# Designing a minibinder for a MarR family regulator

The target is a MarR family transcriptional regulator from Lactobacillaceae.

Target sequence: MNKDEHLYDELCLSIYNTNRYFHHLYGYVLEKYDLSYLQYMSLLIIYKQNSVKLMDIGAELELSSNTLTPVIEKLVNKSWIIKVQSSQDRRVKVLKMSDQKVTTFERILYEIRIMRDNLIHQSGRPIEEVLRENQALNQVLKKMIQEKKRYEDEL

Starting binder: MAKEFQKLLKELEKNFKSREEFENYVFLAIKEGHEKLEKKLKGDPELSKITFEFLQTIFDPKLLEKLFKKYKKSKIFKFLVDKVKKKAKEVIQ

This is the structural model for those sequences.
Amino acid sequence: MNKDEHLYDELCLSIYNTNRYFHHLYGYVLEKYDLSYLQYMSLLIIYKQNSVKLMDIGAELELSSNTLTPVIEKLVNKSWIIKVQSSQDRRVKVLKMSDQKVTTFERILYEIRIMRDNLIHQSGRPIEEVLRENQALNQVLKKMIQEKKRYEDEL
Amino acid sequence: MAKEFQKLLKELEKNFKSREEFENYVFLAIKEGHEKLEKKLKGDPELSKITFEFLQTIFDPKLLEKLFKKYKKSKIFKFLVDKVKKKAKEVIQ
């Protein structure tokens, strides 16, 4: 039996579980703020970039506007986000974190950092190496998906 | 003691316009204490563990009481609690 074929199946299962475990761990922090993981990731993008379009969030998360619009509307209704006109183009609305939520979001980031520090310490691995390996794999996977989609569109 | 500390937190809360502002003030006190210990203890896994548990439980009276029992001999936990007490007294005055 080819040993590499067995390892590919184990890799796929391992990555699936890694994602589920991160979601559970982030949930220990996020539940008390009534935020989903996707809501958190959307807020993180808005926080880091100060203001963004919905489309930019979608591009970074690789999600359609149809998927993100209800997520963003819930965040607006919870007073996490405000919609404002762009200073560069008044026809364009951008998303910005509400001023009264900035410190609360920084609290969330700090709680997640402390939780993550425990993970890094226990693992003994440099986080940069782990990130680099995962990004390299994701680049290959994304390329394979895009090649299949291009082939389908040419039909 | 957990009971006396919880009384202090209740008194502190009266000084803020909202529950959120009160909680964020307490958070900043814990953060300051953690960062001071982080410089001294460099990579002690107990520091991050205790800080995380404190942040997760401080506003739940039942869980906080359990945390005080769990860490009653912990110098790290005592330091963080004392930091919150100090910061609380700066506002209550």
């Amino acid at each position: 039996m080819n040993k590499d074929e067995h390892l590919y199946d184990e890799l796929c299962l391992s990555i699936y579980n890694t994602n589920r475990y991160f979601h559970h761990l982030y949930g220990y922090v996020l539940e008390k703020y009534d935020l989903s993981y996707l809501q958190y990731m959307s807020l993180l993008i808005i926080y880091k970039q100060n203001s963004v379009k919905l489309m930019d969030i979608g591009a970074e998360l690789e999600l359609s506007s149809n998927t993100l619009t209800p997520v963003i509307e819930k965040l607006v209704n919870k007073s996490w986000i405000i919609k404002v006109q762009s200073s560069q183009d008044r026809r364009v609305k951008v998303l910005k974190m509400s001023d009264q939520k900035v410190t609360t979001f920084e609290r969330i980031l700090y709680e997640i950092r402390i939780m993550r520090d425990n993970l890094i310490h226990q693992s003994g691995r440099p986080i940069e190496e782990v990130l680099r390996e995962n990004q390299a794999l994701n680049q290959v996977l994304k390329k394979m998906i895009q090649e299949k989609k291009r082939y389908e569109d040419e039909l | 003691m957990a009971k006396e500390f919880q009384k202090l937190l209740k008194e502190l809360e009266k000084n803020f316009k909202s529950r959120e502002e009160f909680e964020n003030y307490v958070f900043l006190a814990i953060k300051e204490g953690h960062e001071k210990l982080e410089k001294k203890l460099k990579g002690d896994p107990e520091l991050s563990k205790i800080t995380f548990e404190f942040l997760q439980t401080i506003f739940d009276p039942k869980l906080l009481e359990k945390l005080f029992k769990k860490y009653k001999k912990s110098k790290i936990f005592k330091f963080l609690v004392d930091k919150v007490k100090k910061k609380a007294k700066e506002v209550i005055q």

All structures and binding outcomes here are computed predictions, not measurements.

## Trial 1

In the binder, F27 rests against the target's R107 and Y110, while N15 and L63 make no lasting contact. Is N15G/F27Y/L63N predicted to bind worse than the starting design?

Yes, worse, so the start remains the running best. Y27 keeps the same partners and binder T51 gains contact with target I114, so the contacts do not explain the loss.

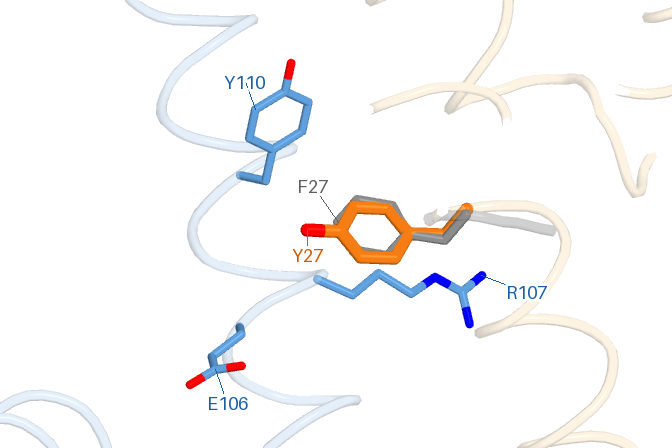
F27Y beside target E106, R107 and Y110, with the old side chain gray, the new one orange and target residues blue. Here and below, any dashes link polar atoms that lie close in one sampled model; only those that persist from model to model count as bonds in the text.

## Trial 2

Binder F27 lies against target R107 and Y110, and binder E38 forms a salt bridge with target R113, near the like-charged D117. True or false: F27L/E38D would boost predicted affinity.

False; it falls sharply, and no reliable complex emerges. Leucine lacks the flat aromatic face and aspartate has less reach, so either could be responsible.

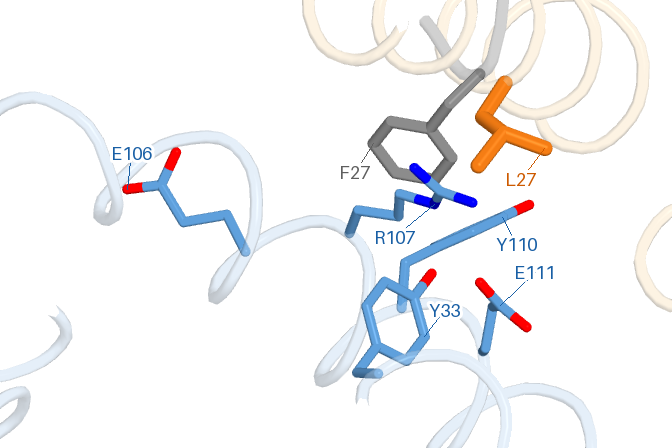
F27L with target residues including E106, R107 and Y110.

## Trial 3

Binder L55 touches target E111 and has a backbone hydrogen bond with K32, while binder Q56 hydrogen-bonds to target K32 and the Y28 backbone. Is L55F/Q56M a predicted help, a hindrance or neither?

Neither, really, and it is not kept. F55 adds target Y110, while M56 trades hydrogen bonds for packing against V29, K32 and E111. Gains and losses may cancel.

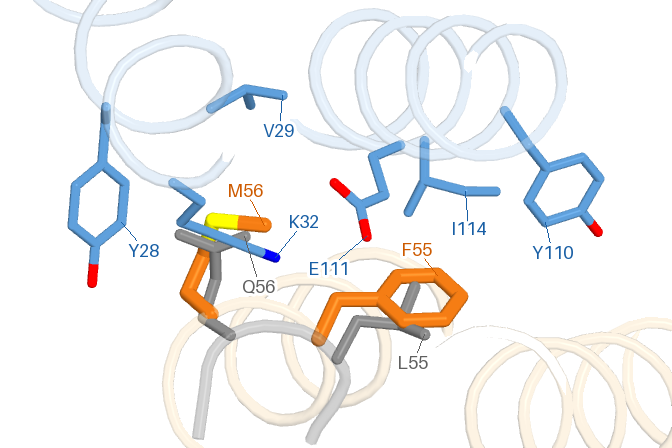
L55F and Q56M among target Y28, V29, K32, Y110 and E111.

## Trial 4

Binder F27 contacts target R107 and Y110, K31 leans on Y110, and F59, in a loop, grazes R107. Is F27Y/K31L/F59P expected to bind worse?

Yes, far worse, with no dependable placement on the target. Y27 still allowed a complex in trial 1, which casts suspicion on the lost lysine, the rigid proline or the combination.

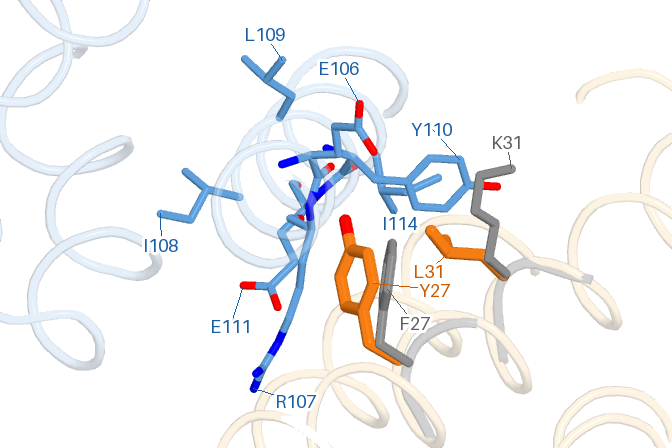
F27Y and K31L near target R107 and Y110, with the variant laid onto the earlier pose.

## Trial 5

Binder E20 forms a salt bridge with target K101 and a hydrogen bond with T104. Binder K31 meets target Y110, and F52 nestles against V29, I114 and M115. True or false: E20Q/K31L/F52L would raise computed affinity.

False; it drops steeply, and the binder's position becomes uncertain. Removing two charges and shrinking a hydrophobic anchor may weaken several places at once.

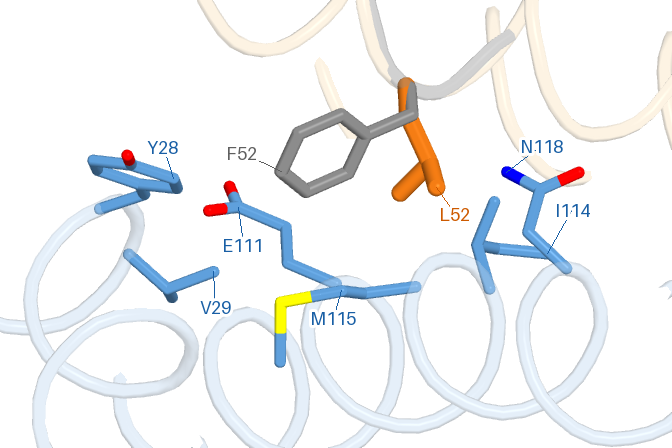
F52L near target V29, I114 and M115, with the variant laid onto the earlier pose.

## Trial 6

Binder N24 touches target T103 and hydrogen-bonds to T104 and R107. Binder H34 contacts target I114, and E35 brushes Y110. What is the verdict on N24Q/H34F/E35H for predicted binding?

A major hindrance, leaving no trustworthy complex. The longer glutamine may misplace the hydrogen-bonding amide, though the other mutations could matter as much.

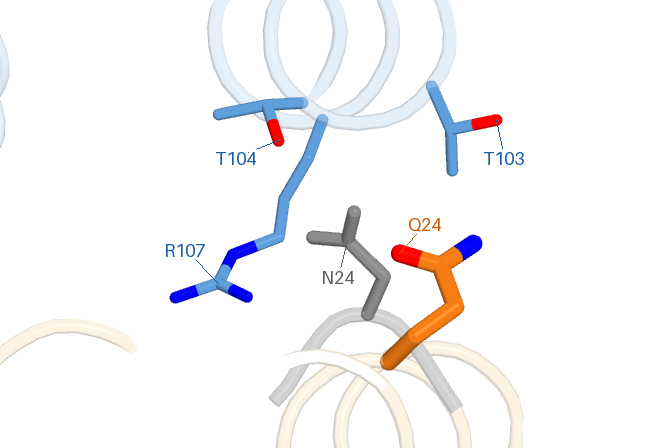
N24Q with target T103, T104 and R107.

## Trial 7

Binder F52 covers target V29, I114 and M115, while L55 contacts E111 and, through a backbone hydrogen bond, K32. Is F52H/L55A predicted to bind worse?

Yes, much worse, and no convincing binding mode remains. Polar histidine and tiny alanine probably leave this largely hydrophobic patch poorly covered.

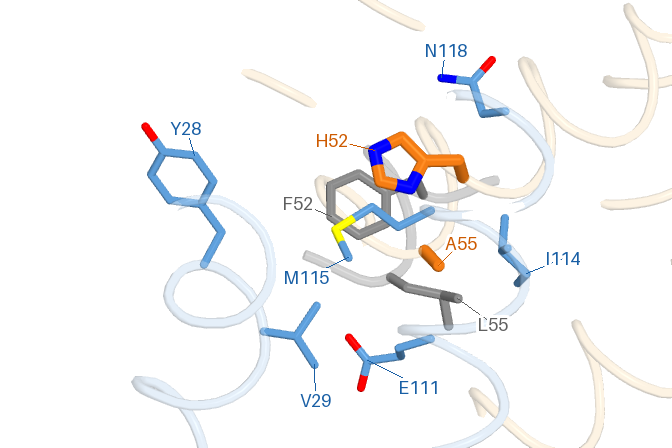
F52H and L55A with target residues including V29, E111, I114 and M115.

## Trial 8

Binder G43, K49 and F59 only skim target H121, N118 and R107, respectively. True or false: G43L/K49Y/F59W would strengthen modelled binding.

False; it stays about level, and the running best stands. L43 settles against H121, Y49 makes a backbone hydrogen bond with N118, and W59 stays marginal. Binder Q56 loses its bond to target K32, perhaps offsetting these gains.

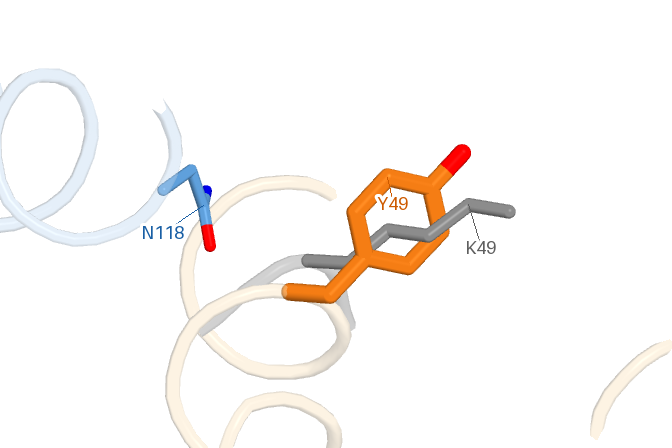
K49Y beside target N118.

## Trial 9

Binder F22 has no persistent target contact, while Q56 hydrogen-bonds to target K32 and the Y28 backbone. Is F22A/Q56M expected to help binding, hinder it or do neither?

It helps, and becomes the running best. M56 lies against target V29, K32 and E111, and A22 stays off the interface. Methionine plausibly suits the valine and the hydrocarbon stems of the charged residues. Yet Q56M brought no net gain alongside L55F, so neither mutation earns sole credit.

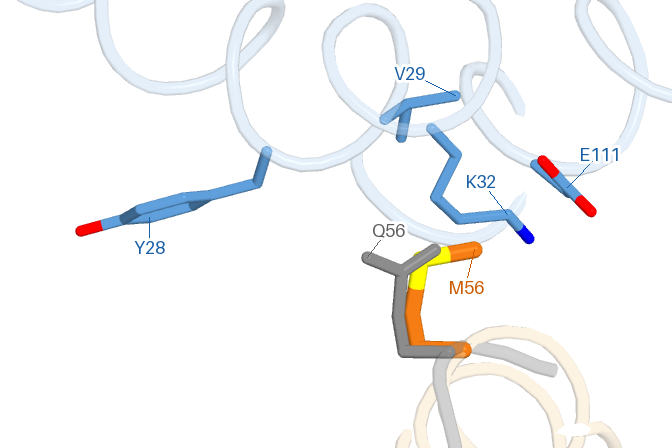
Q56M with target Y28, V29, K32 and E111.

## Trial 10

Binder G43 grazes target H121, and S48 lightly touches I114, D117, N118 and H121. Is G43Q/S48Y predicted to bind worse than the running best?

No, about equally, and it is set aside. Q43 hydrogen-bonds to H121, and Y48 spreads over D117, N118 and H121. As in trial 8, extra contact at this edge seems to add little.

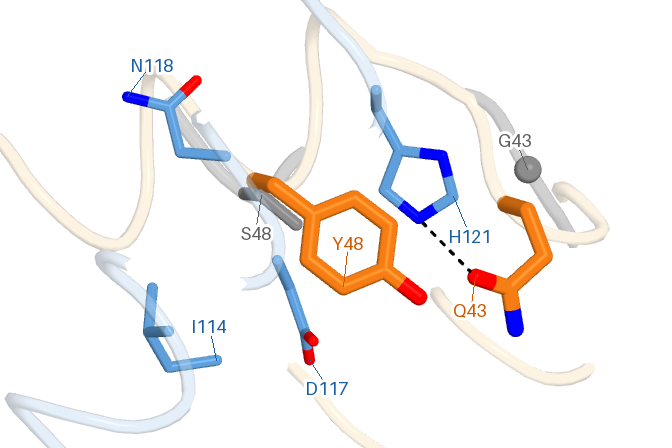
G43Q and S48Y near target I114, D117, N118 and H121.

## Trial 11

Binder K31 touches target Y110, and M56 sits against V29, K32 and E111. True or false: K31P/M56Q would boost predicted affinity.

False; it goes down. P31 still meets Y110, and Q56 regains the bond to the Y28 backbone, but methionine's packing and the salt bridge from binder E38 to target R113 disappear. Proline may also strain the binder's second helix.

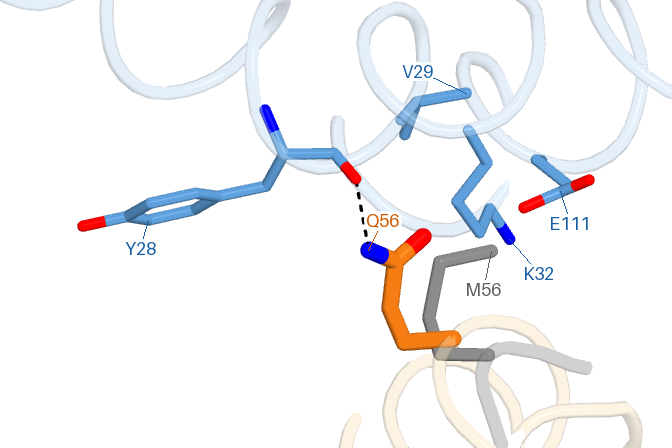
M56Q with target Y28, V29, K32 and E111.

## Trial 12

Binder N24 contacts target T103 and hydrogen-bonds to T104 and R107, while K49 now has a backbone hydrogen bond with N118. Is N24T/K49Q a help, a hindrance or neither for computed binding?

A large hindrance. Both new residues make only glancing contact, and binder E20 loses its salt bridge to target K101. Threonine probably cannot reproduce asparagine's bonding geometry, although K49Q may contribute.

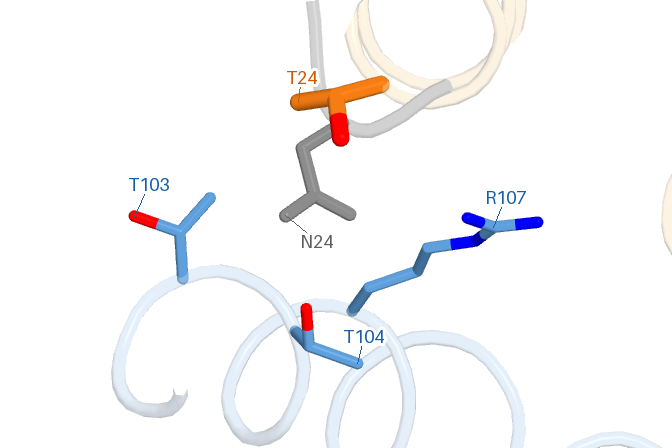
N24T with target T103, T104 and R107.

## Trial 13

Binder S18, in a loop, and K40, in the second helix, have no regular contact with the target. Is S18T/K40E expected to bind worse?

No, better, and it becomes the running best. Neither new residue engages the target, and binder F52 even loses contact with target I114, so the contacts leave this gain unexplained.

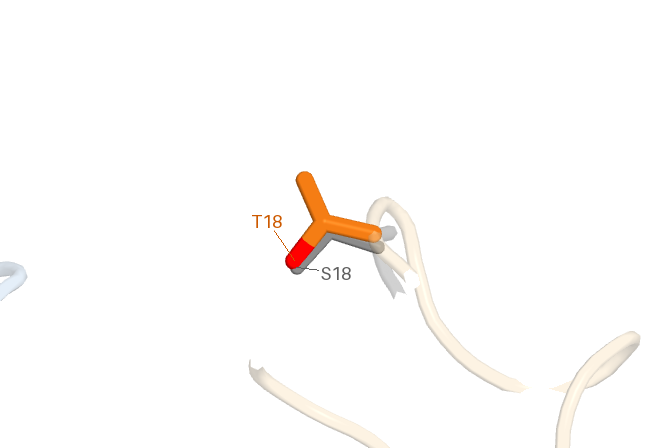
S18T, with no target residue near enough to draw.

## Trial 14

Binder K31 rests on target Y110, and K49 now just brushes N118. True or false: K31M/K49R would increase modelled affinity.

False; it plunges, and the binder finds no reliable position. K49R keeps its charge and position 49 has tolerated tyrosine, so the loss of K31's charge is the likelier, though unproven, cause.

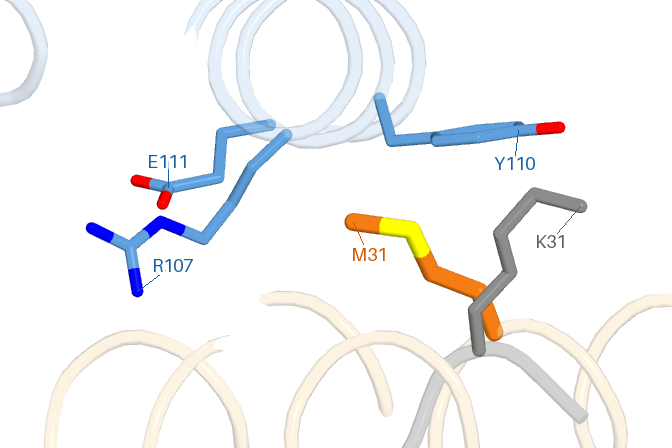
K31M near target R107, Y110 and E111.

## Trial 15

Binder S48 skims target I114, D117 and N118, while K72 and L80 make no sustained contact. What is the predicted verdict on S48N/K72P/L80N?

A help, and all three are carried forward. N48 fits against target I114, and target E111 now contacts binder F52 instead of M56. P72 and N80 remain off the interface. Closer packing at I114 may contribute, but indirect effects on the fold are also possible.

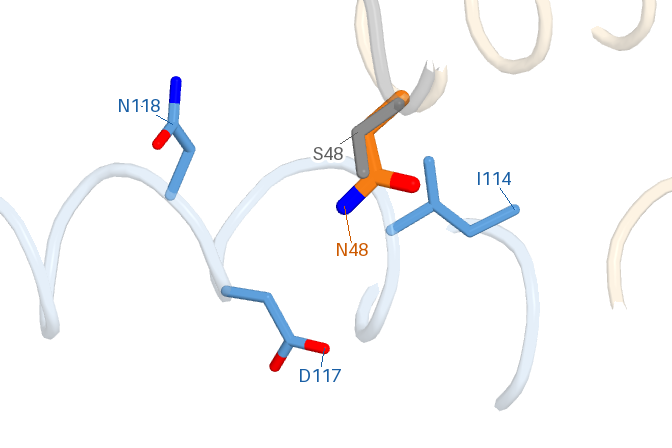
S48N with target I114, D117 and N118.

## Trial 16

Binder N24 touches target T103 and hydrogen-bonds to T104 and R107, while F52 contacts Y28, V29, E111, I114 and M115. Is N24F/F52Y predicted to bind worse?

Yes, far worse, with no credible complex. Phenylalanine cannot make asparagine's side-chain hydrogen bonds, and tyrosine may push a hydroxyl into hydrophobic surroundings.

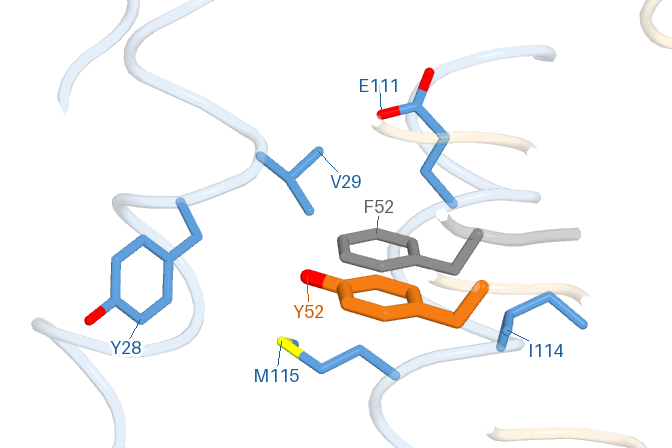
F52Y among target Y28, V29, E111, I114 and M115.

## Trial 17

Binder A22 sits off the interface, and M56 lies against target V29 and K32. True or false: A22F/M56Q, which reverses trial 9, would raise expected affinity.

False; it falls a long way. The binder shifts, and neither restored residue holds a target contact. Hydrogen bonds from binder N24 to target R107 and from binder L55 to target K32 are lost. A22 and M56 together appear to support the binding position.

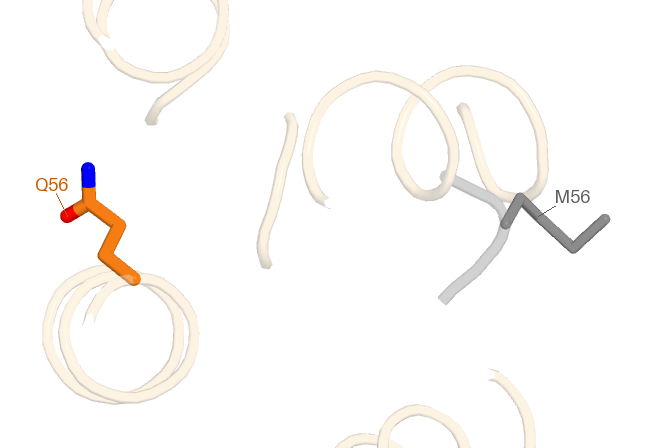
M56Q, with the old binder laid onto the new pose and no target residue near enough to draw.

## Trial 18

Binder E23 forms a salt bridge with target R107, and K31 contacts Y110. Would E23D/K31E help predicted binding, hinder it or do neither?

It hinders badly, leaving the complex uncertain. Aspartate may fall short of R107, and E31 could be repelled by the target's nearby E111.

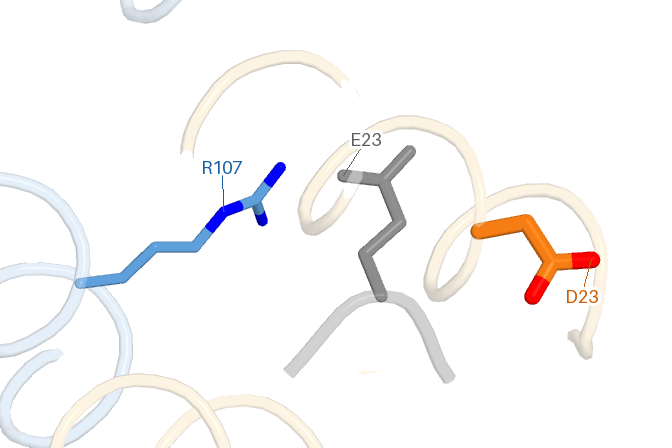
E23D beside target R107, with the variant laid onto the earlier pose.

## The best design and what the target favors

The overall best comes from trial 15 and carries S18T/F22A/K40E/S48N/Q56M/K72P/L80N. Its interface is modelled with confidence, and it is predicted to bind far better than the start.

Final binder: MAKEFQKLLKELEKNFKTREEAENYVFLAIKEGHEKLEKELKGDPELNKITFEFLMTIFDPKLLEKLFKKYPKSKIFKFNVDKVKKKAKEVIQ

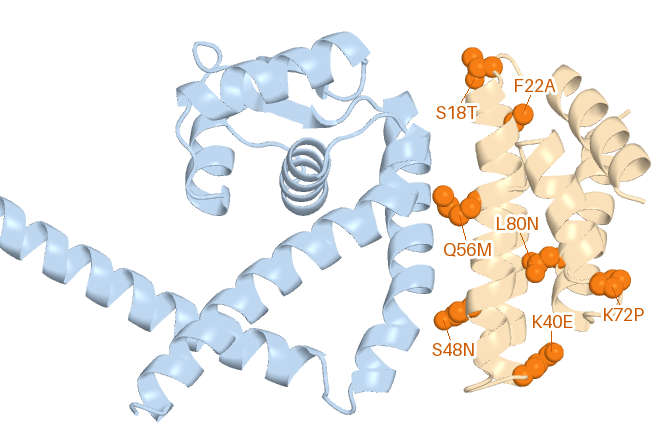
The final complex, with the target pale blue, the binder pale orange and side chains that differ from the start as orange spheres.

Because mutations always came in groups, single-position preferences are inferences. On the binder's second helix, the predictions favor glutamates at 20, 23 and 38 to pair with target K101, R107 and R113, and asparagine at 24 to hydrogen-bond with T104 and R107. Binder F27, K31 and H34 supply rings and a long, positive side chain around target Y110.

On the third helix, they favor phenylalanine at 52 against target V29, I114 and M115, with leucine at 55 by E111 and methionine at 56 by V29 and K32. Modestly sized N48 and T51 cover target I114.

They argue against replacing binder N24, F27, K31 or F52, even conservatively, since every variant that did so fared worse. Variants that shortened the glutamate at 23 or 38 also lost ground, and extra bulk facing target N118 and H121 brought no predicted gain.